# Predicted Effects of Nanobody Mutations at an Iron-Sulfur Cluster Biosynthesis Family Protein

The target is an iron-sulfur cluster biosynthesis family protein from Vagococcus.

Target sequence: MRLTITEAVLEKLGEKITPDAALYLDFIDGDSPGYQGAISCTLAVAFRFLIVTEDKEQPAFDLYQTKLTSNVGEIGVKASSLRYLEDEMRLDFNPSTYRYQLKGDSGILADQVAIECM

Starting nanobody, numbered sequentially along the chain: QVQLQESGGGLVQAGDSLRLSCAASGRTDSIKYMGWFRQAPGKEREFVAGILAPGDITHYADFVKGRFTISRDNVKNTVYLQMNSLKPEDTAVYYCAALDIYSRTRGKYNFDYWGQGTQVTVSS

Computed backbone of the complex, before any changes:
Amino acid sequence: MRLTITEAVLEKLGEKITPDAALYLDFIDGDSPGYQGAISCTLAVAFRFLIVTEDKEQPAFDLYQTKLTSNVGEIGVKASSLRYLEDEMRLDFNPSTYRYQLKGDSGILADQVAIECM
Amino acid sequence: QVQLQESGGGLVQAGDSLRLSCAASGRTDSIKYMGWFRQAPGKEREFVAGILAPGDITHYADFVKGRFTISRDNVKNTVYLQMNSLKPEDTAVYYCAALDIYSRTRGKYNFDYWGQGTQVTVSS
């Protein structure tokens, strides 16, 4: 299972993708760091792309043991998130809406991905 | 396996320029990041500059202040460090280092592959 970070995204976030950063694709649920709510059946699937420096690591990130391969290294995910993912994906940037999008072979998987640098 | 070979070090005067080269060989398609570190006598090794292979995104230590430029030639699998306006404080052994795309190590000094180093000496 692979996530490609597009050049458009690298232009915006590459400065933060340093050798000491861990990367996560977070499907936001009750186990996500900084999130305490339950998943609402009326909300769209919500994702975060997390860039976490070594000094900001927390035990809660131990849930992200499943790894995606990427052009920027391993990306941690929760095993429970795999049902929402595809074998080949992209994190892309839409300049018309100024939004980050998660895309797969079937189309747009998430129309808005939040970026969090910790 | 990846091997890194530095070259271009030497003795120069303050204000001079040098260009360091780091040629990578072996399984170079597995490298996601290449960088330069330096270590002066009695000091800890410190990050100088690095380049993320996707997008050729560059990172610089604060002490560089635009004097050094890192670049990559992906045809030759070589990374360069152009060092301008050299100062005696830049005297150190300069090491090339690389991170594997599958590396599970993190931290500024936890690179997977290291060169043997090349000496740069800047006289006043």

The structures and binding effects described here were all computed from structure-based predictions, not measured.

## CDR2 and CDR3: Pro54, His59 and the arginines

Round 1 combined Pro54Tyr in CDR2 with Arg104Ser in CDR3. The predicted effect of the pair on binding was strongly unfavorable, and the starting design stayed the reference. Pro54 had rested against Asn71 and Val72 of the target, while Arg104 formed a salt bridge with the target's Glu74. Serine carries no charge, so it could not have kept that salt bridge. The double mutant gave no reliable bound arrangement, which leaves the part played by Tyr54 unresolved.

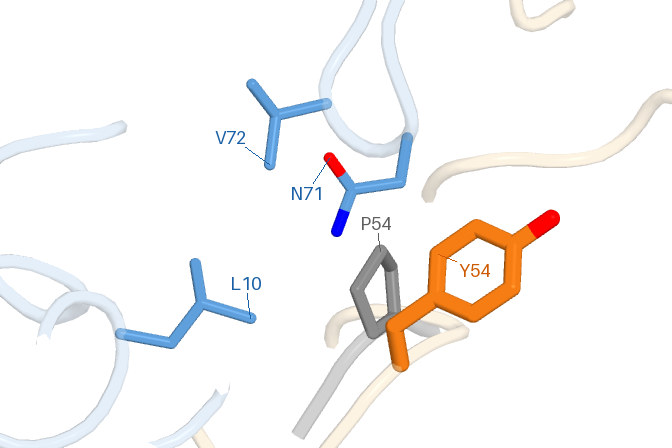
Close-up of Pro54Tyr, with the old side chain in gray, the new one in orange and target residues Leu10, Asn71 and Val72 in blue. The close-ups each come from a single predicted structure, whose polar contacts are dashed; the description keeps to bonds found in a majority of the models.

Round 2 paired two CDR3 mutations, Ile101Leu and Arg106Gly. With both introduced, the predicted affinity of the binder for the target fell sharply, and the reference did not change. Ile101 had contacted target Asn71, and Arg106 had lain against target Asp20. Leucine is close to isoleucine in size and character, whereas glycine has no side chain with which to replace arginine. That makes the loss at 106 the likelier cause, although the model offered no trustworthy pose to confirm it.

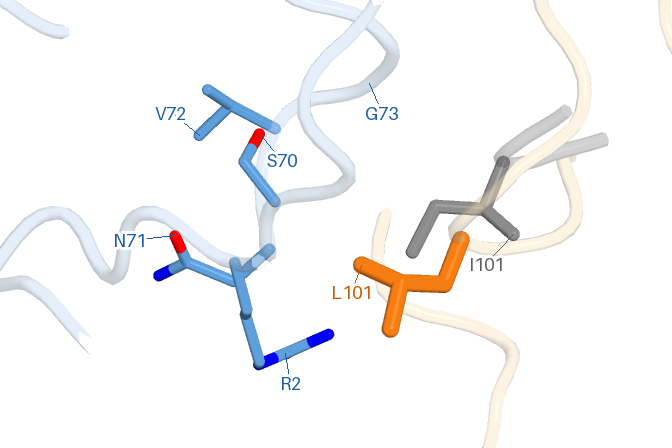
Close-up of Ile101Leu, with target residues Arg2, Ser70, Asn71, Val72 and Gly73.

Round 3 changed two CDR2 positions, Gly55Asn and His59Asn. The predicted affinity conferred by this pair trailed that of the reference by a wide margin, so neither mutation was kept. Gly55 had only grazed Glu7 and Leu10 of the target. His59 was more engaged: its side chain hydrogen-bonded to the backbone of target Gly14 and Glu15 and also contacted Glu15 and Thr18. Asparagine is polar too, but smaller, and may not have filled the same space. No dependable pose emerged to show what became of these contacts.

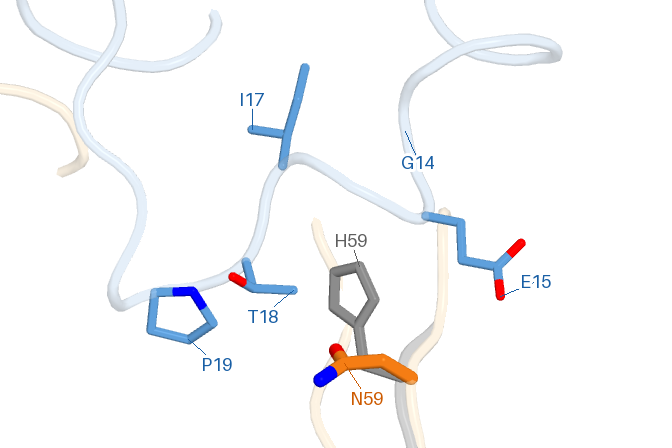
Close-up of His59Asn, the variant laid onto the earlier design's pose, with target residues Gly14, Glu15, Ile17, Thr18 and Pro19.

## CDR1 position 32 and its CDR3 companions

Round 4 introduced Lys32Tyr in CDR1 and Lys108Leu in CDR3. The predicted effect on binding was favorable, and the double mutant became the new reference. Lys32 had touched target Val72 and Gly73 only lightly; Tyr32 lay firmly against both. Lys108 had brushed target Asp20, while Leu108 contacted Pro19 as well as Asp20. Leu52 in CDR2 also gained a contact with Val72. Exchanging two charged side chains for an aromatic and an aliphatic one probably suited the nonpolar Val72 and Pro19, but the two contributions cannot be separated.

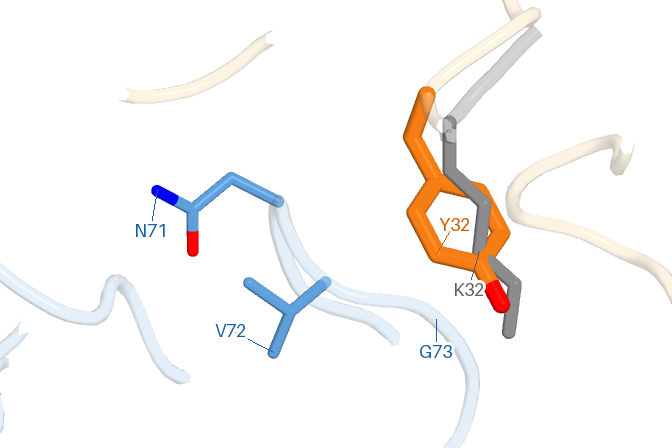
Close-up of Lys32Tyr, with target residues Asn71, Val72 and Gly73.

Round 5 joined His59Asn in CDR2 to Tyr102Leu in CDR3. With these introduced, the predicted affinity fell far below that of the reference, which was retained. In the reference, the His59 side chain hydrogen-bonded to the backbone of target Gly14, Glu15 and Ile17, and Tyr102 contacted target Thr69. Leucine cannot hydrogen-bond through its side chain, and asparagine is smaller than histidine, so either change could have cost something. Once again the variant had no well-defined pose. His59Asn had now accompanied two large predicted losses, each time with a different partner.

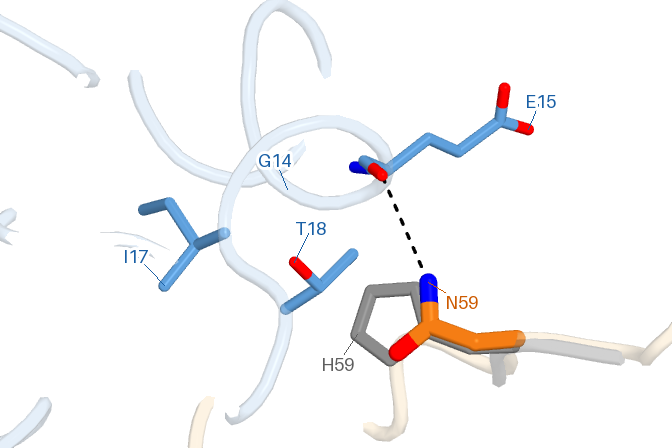
Close-up of His59Asn, with target residues Gly14, Glu15, Ile17 and Thr18.

Round 6 tested Tyr32Phe in CDR1 with Phe111Pro in CDR3. The predicted affinity conferred by the pair trailed that of the reference, though not drastically, and the reference stood. Phe32 kept the contacts with target Val72 and Gly73. Pro111, by contrast, lost the steady contact that Phe111 had made with target Pro19, and His59 lost its hydrogen bond to the backbone of Glu15. The loss of an aromatic ring at 111 is a plausible reason, but the missing hydroxyl at 32 may also have mattered.

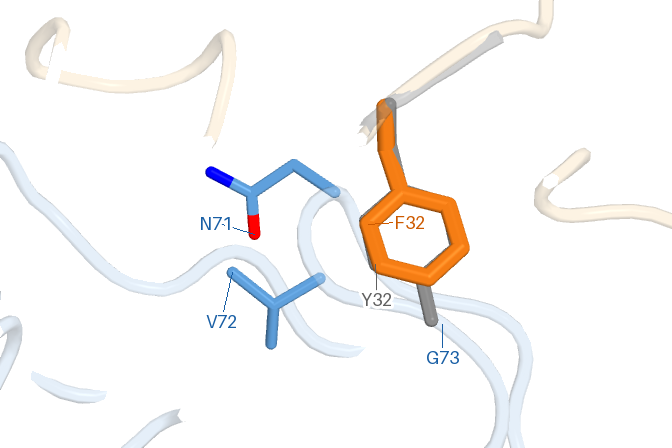
Close-up of Tyr32Phe, with target residues Asn71, Val72 and Gly73.

Round 7 put Tyr32Lys, which restored the starting residue in CDR1, together with Gly107Pro in CDR3. The predicted effect on binding was heavily unfavorable, and the reference was left as it was. Lys32 hydrogen-bonded to the backbone of target Val72 and still contacted Gly73. Pro107 had no steady contact, where Gly107 had lightly touched Pro19, Asp20 and Glu54. Elsewhere, Ile101 gained Asn71 and Arg104 gained Glu74, while Leu52 lost Val72 and Arg106 lost Ala22. Proline is more rigid than glycine and may have disturbed CDR3, but the mixed contacts do not settle the matter.

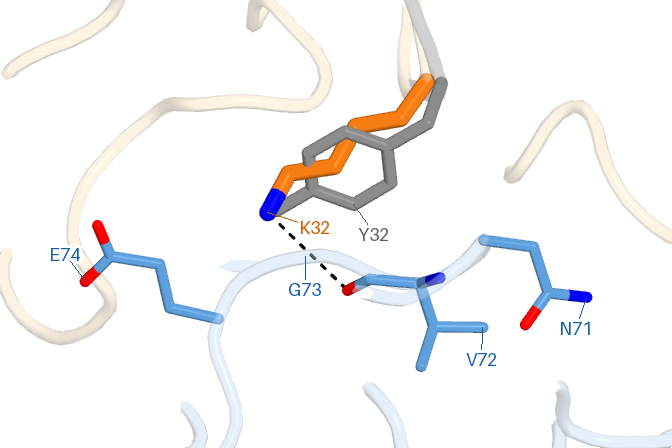
Close-up of Tyr32Lys, with target residues Asn71, Val72, Gly73 and Glu74.

## CDR2 positions 53 and 54 with CDR3

Round 8 combined Pro54Lys in CDR2 with Ser103Thr in CDR3. With the pair introduced, the predicted affinity dropped steeply, and the reference was unchanged. Pro54 had contacted target Asn71, and Ser103 had only skimmed target Glu74. Serine to threonine is a modest change, while lysine is much longer than proline and may not have fitted at 54. The prediction did not settle on a pose that could test this.

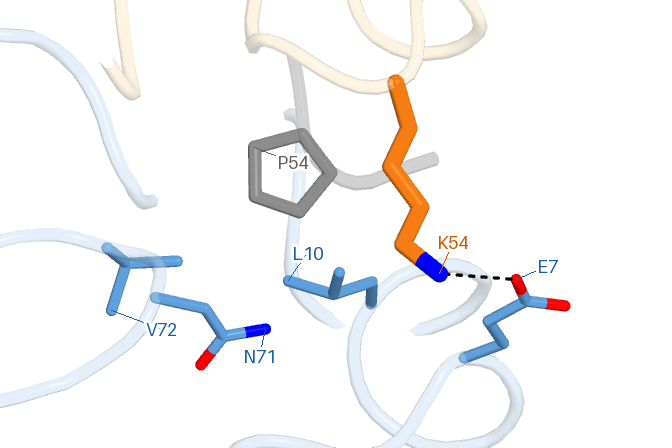
Close-up of Pro54Lys, with target residues Glu7, Leu10, Asn71 and Val72.

Round 9 paired Pro54Phe in CDR2 with Arg106Ala in CDR3. The predicted affinity conferred by these mutations was far below that of the reference, which was kept. Phe54 preserved the contact with target Asn71. Arg106 had formed a salt bridge with target Glu57 and lain against Ala22; Ala106 only grazed Pro19, Asp20 and Ala21. Leu52 also lost Val72, and His59 lost its hydrogen bond to the backbone of Glu15. Alanine, small and uncharged, could not sustain the salt bridge, which probably accounts for part of the predicted loss.

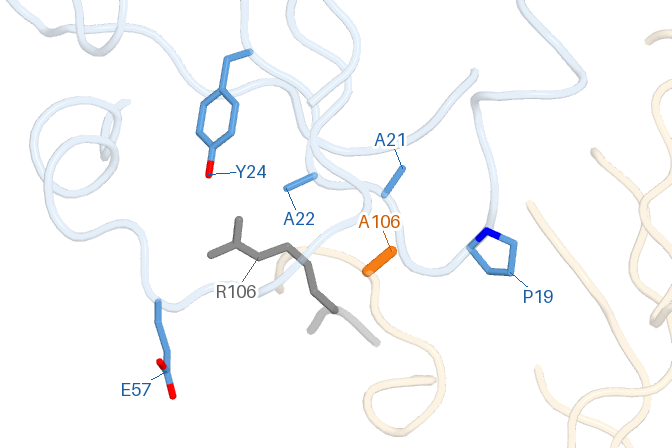
Close-up of Arg106Ala, with target residues Pro19, Ala21, Ala22, Tyr24 and Glu57.

Round 10 introduced Ala53Leu in CDR2 and Arg104His in CDR3. The predicted effect on binding was favorable, and this version replaced the reference. Neither Ala53 nor Leu53 made steady contact with the target, so the contacts assign no role to that change. Arg104 had barely reached target Glu74 in the previous reference, whereas His104 hydrogen-bonded to it. A polar histidine beside an acidic residue is a sensible match, although the share of the gain due to each mutation remains unknown.

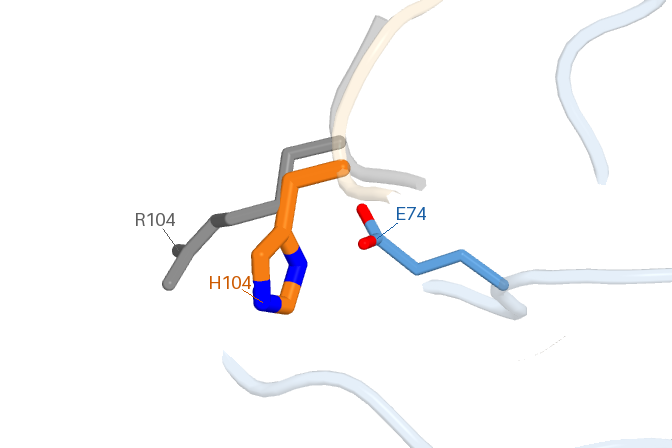
Close-up of Arg104His, with target residue Glu74.

## CDR1 and CDR2 contacts alongside CDR3

Round 11 joined Tyr32Lys in CDR1 to Arg106Ser in CDR3. With both introduced, the predicted affinity fell by a large amount, and the reference remained in place. Lys32 kept contact with target Val72 and Gly73 and added a hydrogen bond to the backbone of Val72. Arg106 had hydrogen-bonded through its side chain to the backbone of target Ala21 and Glu74 and contacted Ala22. Ser106 merely brushed Pro19, Asp20, Glu54 and Glu57. Serine is probably too short to replace arginine's reach here.

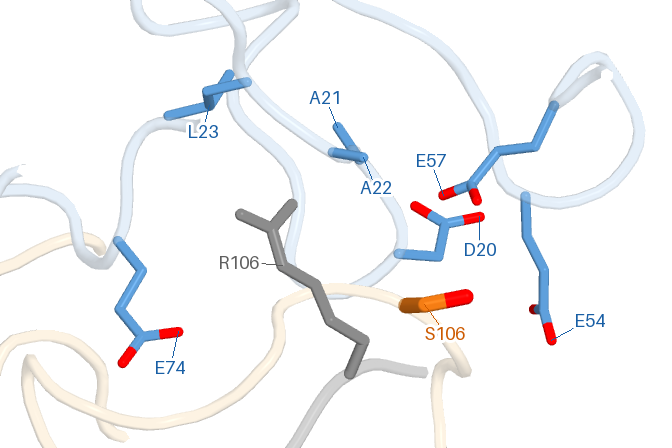
Close-up of Arg106Ser, with target residues Asp20, Ala21, Ala22, Leu23, Glu54, Glu57 and Glu74.

Round 12 tested Pro54Arg in CDR2 with Tyr102Leu in CDR3. The predicted affinity conferred by the pair trailed that of the reference by a wide gap, and neither change was carried forward. Arg54 moved from Asn71 to Leu10 of the target, and Leu102 lost the contact with Thr69. Other contacts went too: Leu52 with Ile17, Leu99 with Pro19, and the His59 hydrogen bond to the backbone of Glu15. The bulk of arginine at 54 may have shifted the binder, but the pair was not tested separately.

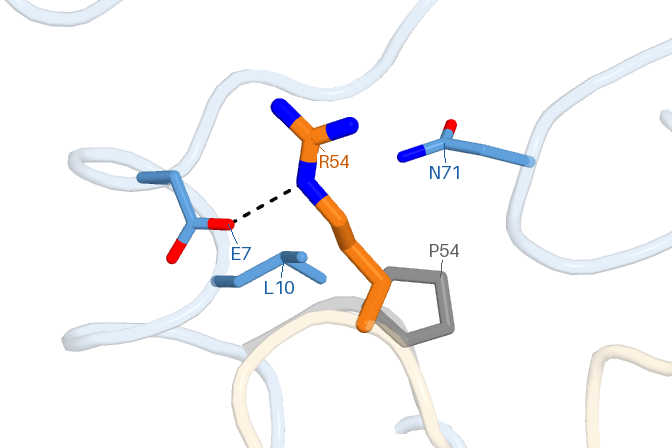
Close-up of Pro54Arg, with target residues Glu7, Leu10 and Asn71.

Round 13 combined Tyr32His in CDR1 with Ile101Lys in CDR3. The predicted effect on binding was unfavorable, plainly but not severely, and the reference held. His32 stayed against target Val72 and Gly73. Ile101 had made only light contact with Thr69, Ser70 and Gly73, and Lys101 was just as loosely placed, near Ser70, Gly73 and Glu74. These small differences do not explain the predicted decline.

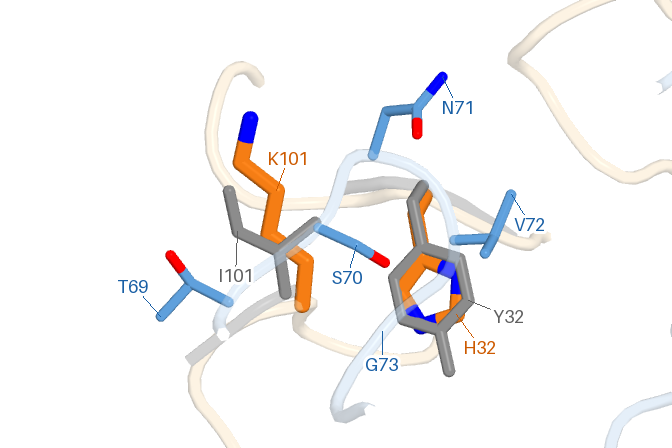
Close-up of Tyr32His and Ile101Lys, with target residues Thr69, Ser70, Asn71, Val72 and Gly73.

## Contacts with Pro19, Ile17 and Thr69

Round 14 changed two CDR3 positions, Leu99Asn and Tyr102Leu. With these introduced, the predicted affinity held about steady, and the reference was not replaced. Asn99 gave up Leu99's contact with target Pro19, Leu102 gave up Tyr102's contact with Thr69, and His59 lost its hydrogen bond to the backbone of Glu15. Why these losses cost so little is not evident from the contacts. The result does suggest that Tyr102Leu was not the main problem in rounds 5 and 12.

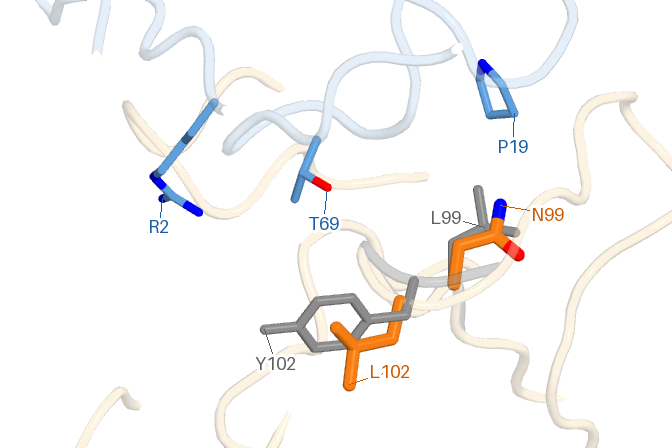
Close-up of Tyr102Leu and Leu99Asn, with target residues Arg2, Pro19 and Thr69.

Round 15 paired Leu52Pro in CDR2 with Leu99Trp in CDR3. The predicted affinity conferred by the pair was far lower than that of the reference, which stayed. Leu52 had contacted target Ile17 and Val72, and Leu99 had contacted Pro19. Proline offers a smaller nonpolar surface than leucine, while tryptophan is much larger; either change could have upset the fit. No credible pose was available to tell them apart.

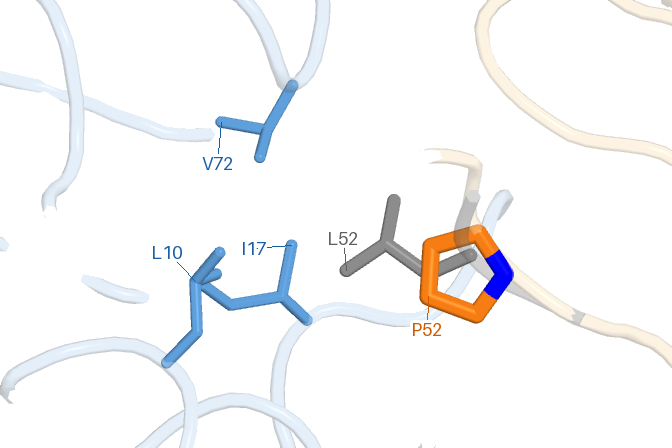
Close-up of Leu52Pro, the variant laid onto the earlier design's pose, with target residues Leu10, Ile17 and Val72.

Round 16 put Tyr33Phe in CDR1 together with Pro54Trp in CDR2. The predicted effect on binding was severely unfavorable, and the reference was retained. Tyr33 had contacted target Pro19, and Pro54 had contacted Asn71. Phenylalanine differs from tyrosine only by the missing hydroxyl, whereas tryptophan is far bulkier than proline, so position 54 is the likelier source. The variant's binding arrangement was too uncertain to verify this.

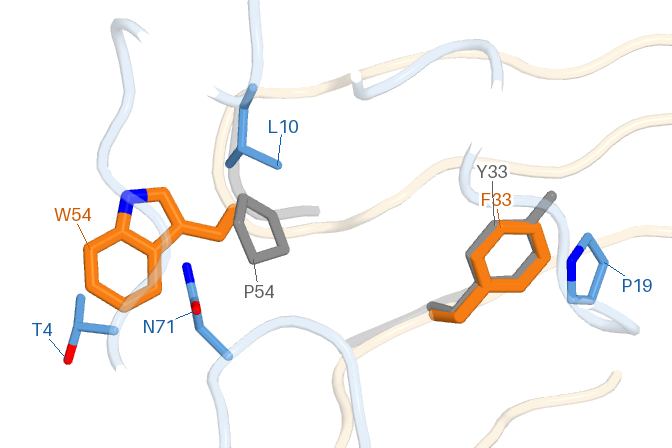
Close-up of Pro54Trp and Tyr33Phe, with target residues Thr4, Leu10, Pro19 and Asn71.

The best design overall was therefore the one from round 10, carrying Lys32Tyr, Ala53Leu, Arg104His and Lys108Leu. Its predicted binding was far better than that of the starting nanobody, and its modelled interface was confident.

Final design: QVQLQESGGGLVQAGDSLRLSCAASGRTDSIYYMGWFRQAPGKEREFVAGILLPGDITHYADFVKGRFTISRDNVKNTVYLQMNSLKPEDTAVYYCAALDIYSHTRGLYNFDYWGQGTQVTVSS

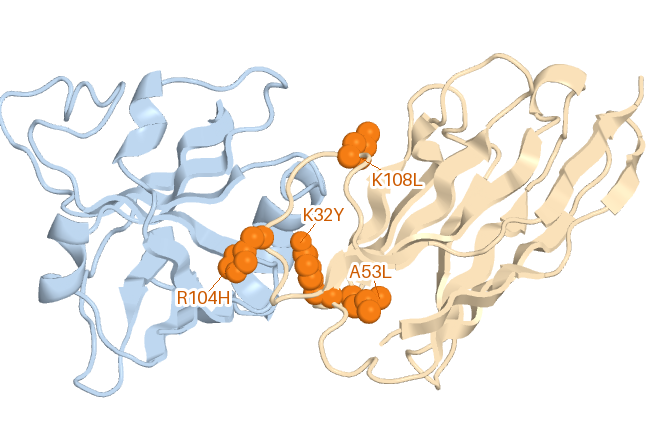
The whole final complex, with the target in pale blue, the binder in pale orange and the side chains that differ from the start as orange spheres.

## What this target wants from a binder

The predictions favor nonpolar and aromatic side chains over the target's Pro19, Ile17 and Val72. Binder residues Tyr33, Leu99, Leu108 and Phe111 contact Pro19, while Leu52 spans Ile17 and Val72. Leu99 appears replaceable, since Leu99Asn with Tyr102Leu was nearly neutral. Tyr32 suits Val72 and Gly73; phenylalanine, histidine and lysine kept contact there, yet each came with a predicted loss, always beside another mutation.

Polar side chains matter where they meet the target's backbone or its acids. His59 should be kept for its hydrogen bonds near Gly14, Glu15 and Ile17, as asparagine accompanied a large loss both times. Arg106 should stay long and positively charged: glycine, alanine and serine all coincided with large losses. At position 104, histidine opposite Glu74 is favored over arginine, though only in combination with Ala53Leu, whose own role is unexplained.

Proline is the safest choice at 54. Tyrosine, lysine, phenylalanine, arginine and tryptophan, all bulkier, each appeared in a strongly unfavorable pair. Proline itself is best avoided at 52, 107 and 111, with the caution that none of those mutations was tested alone.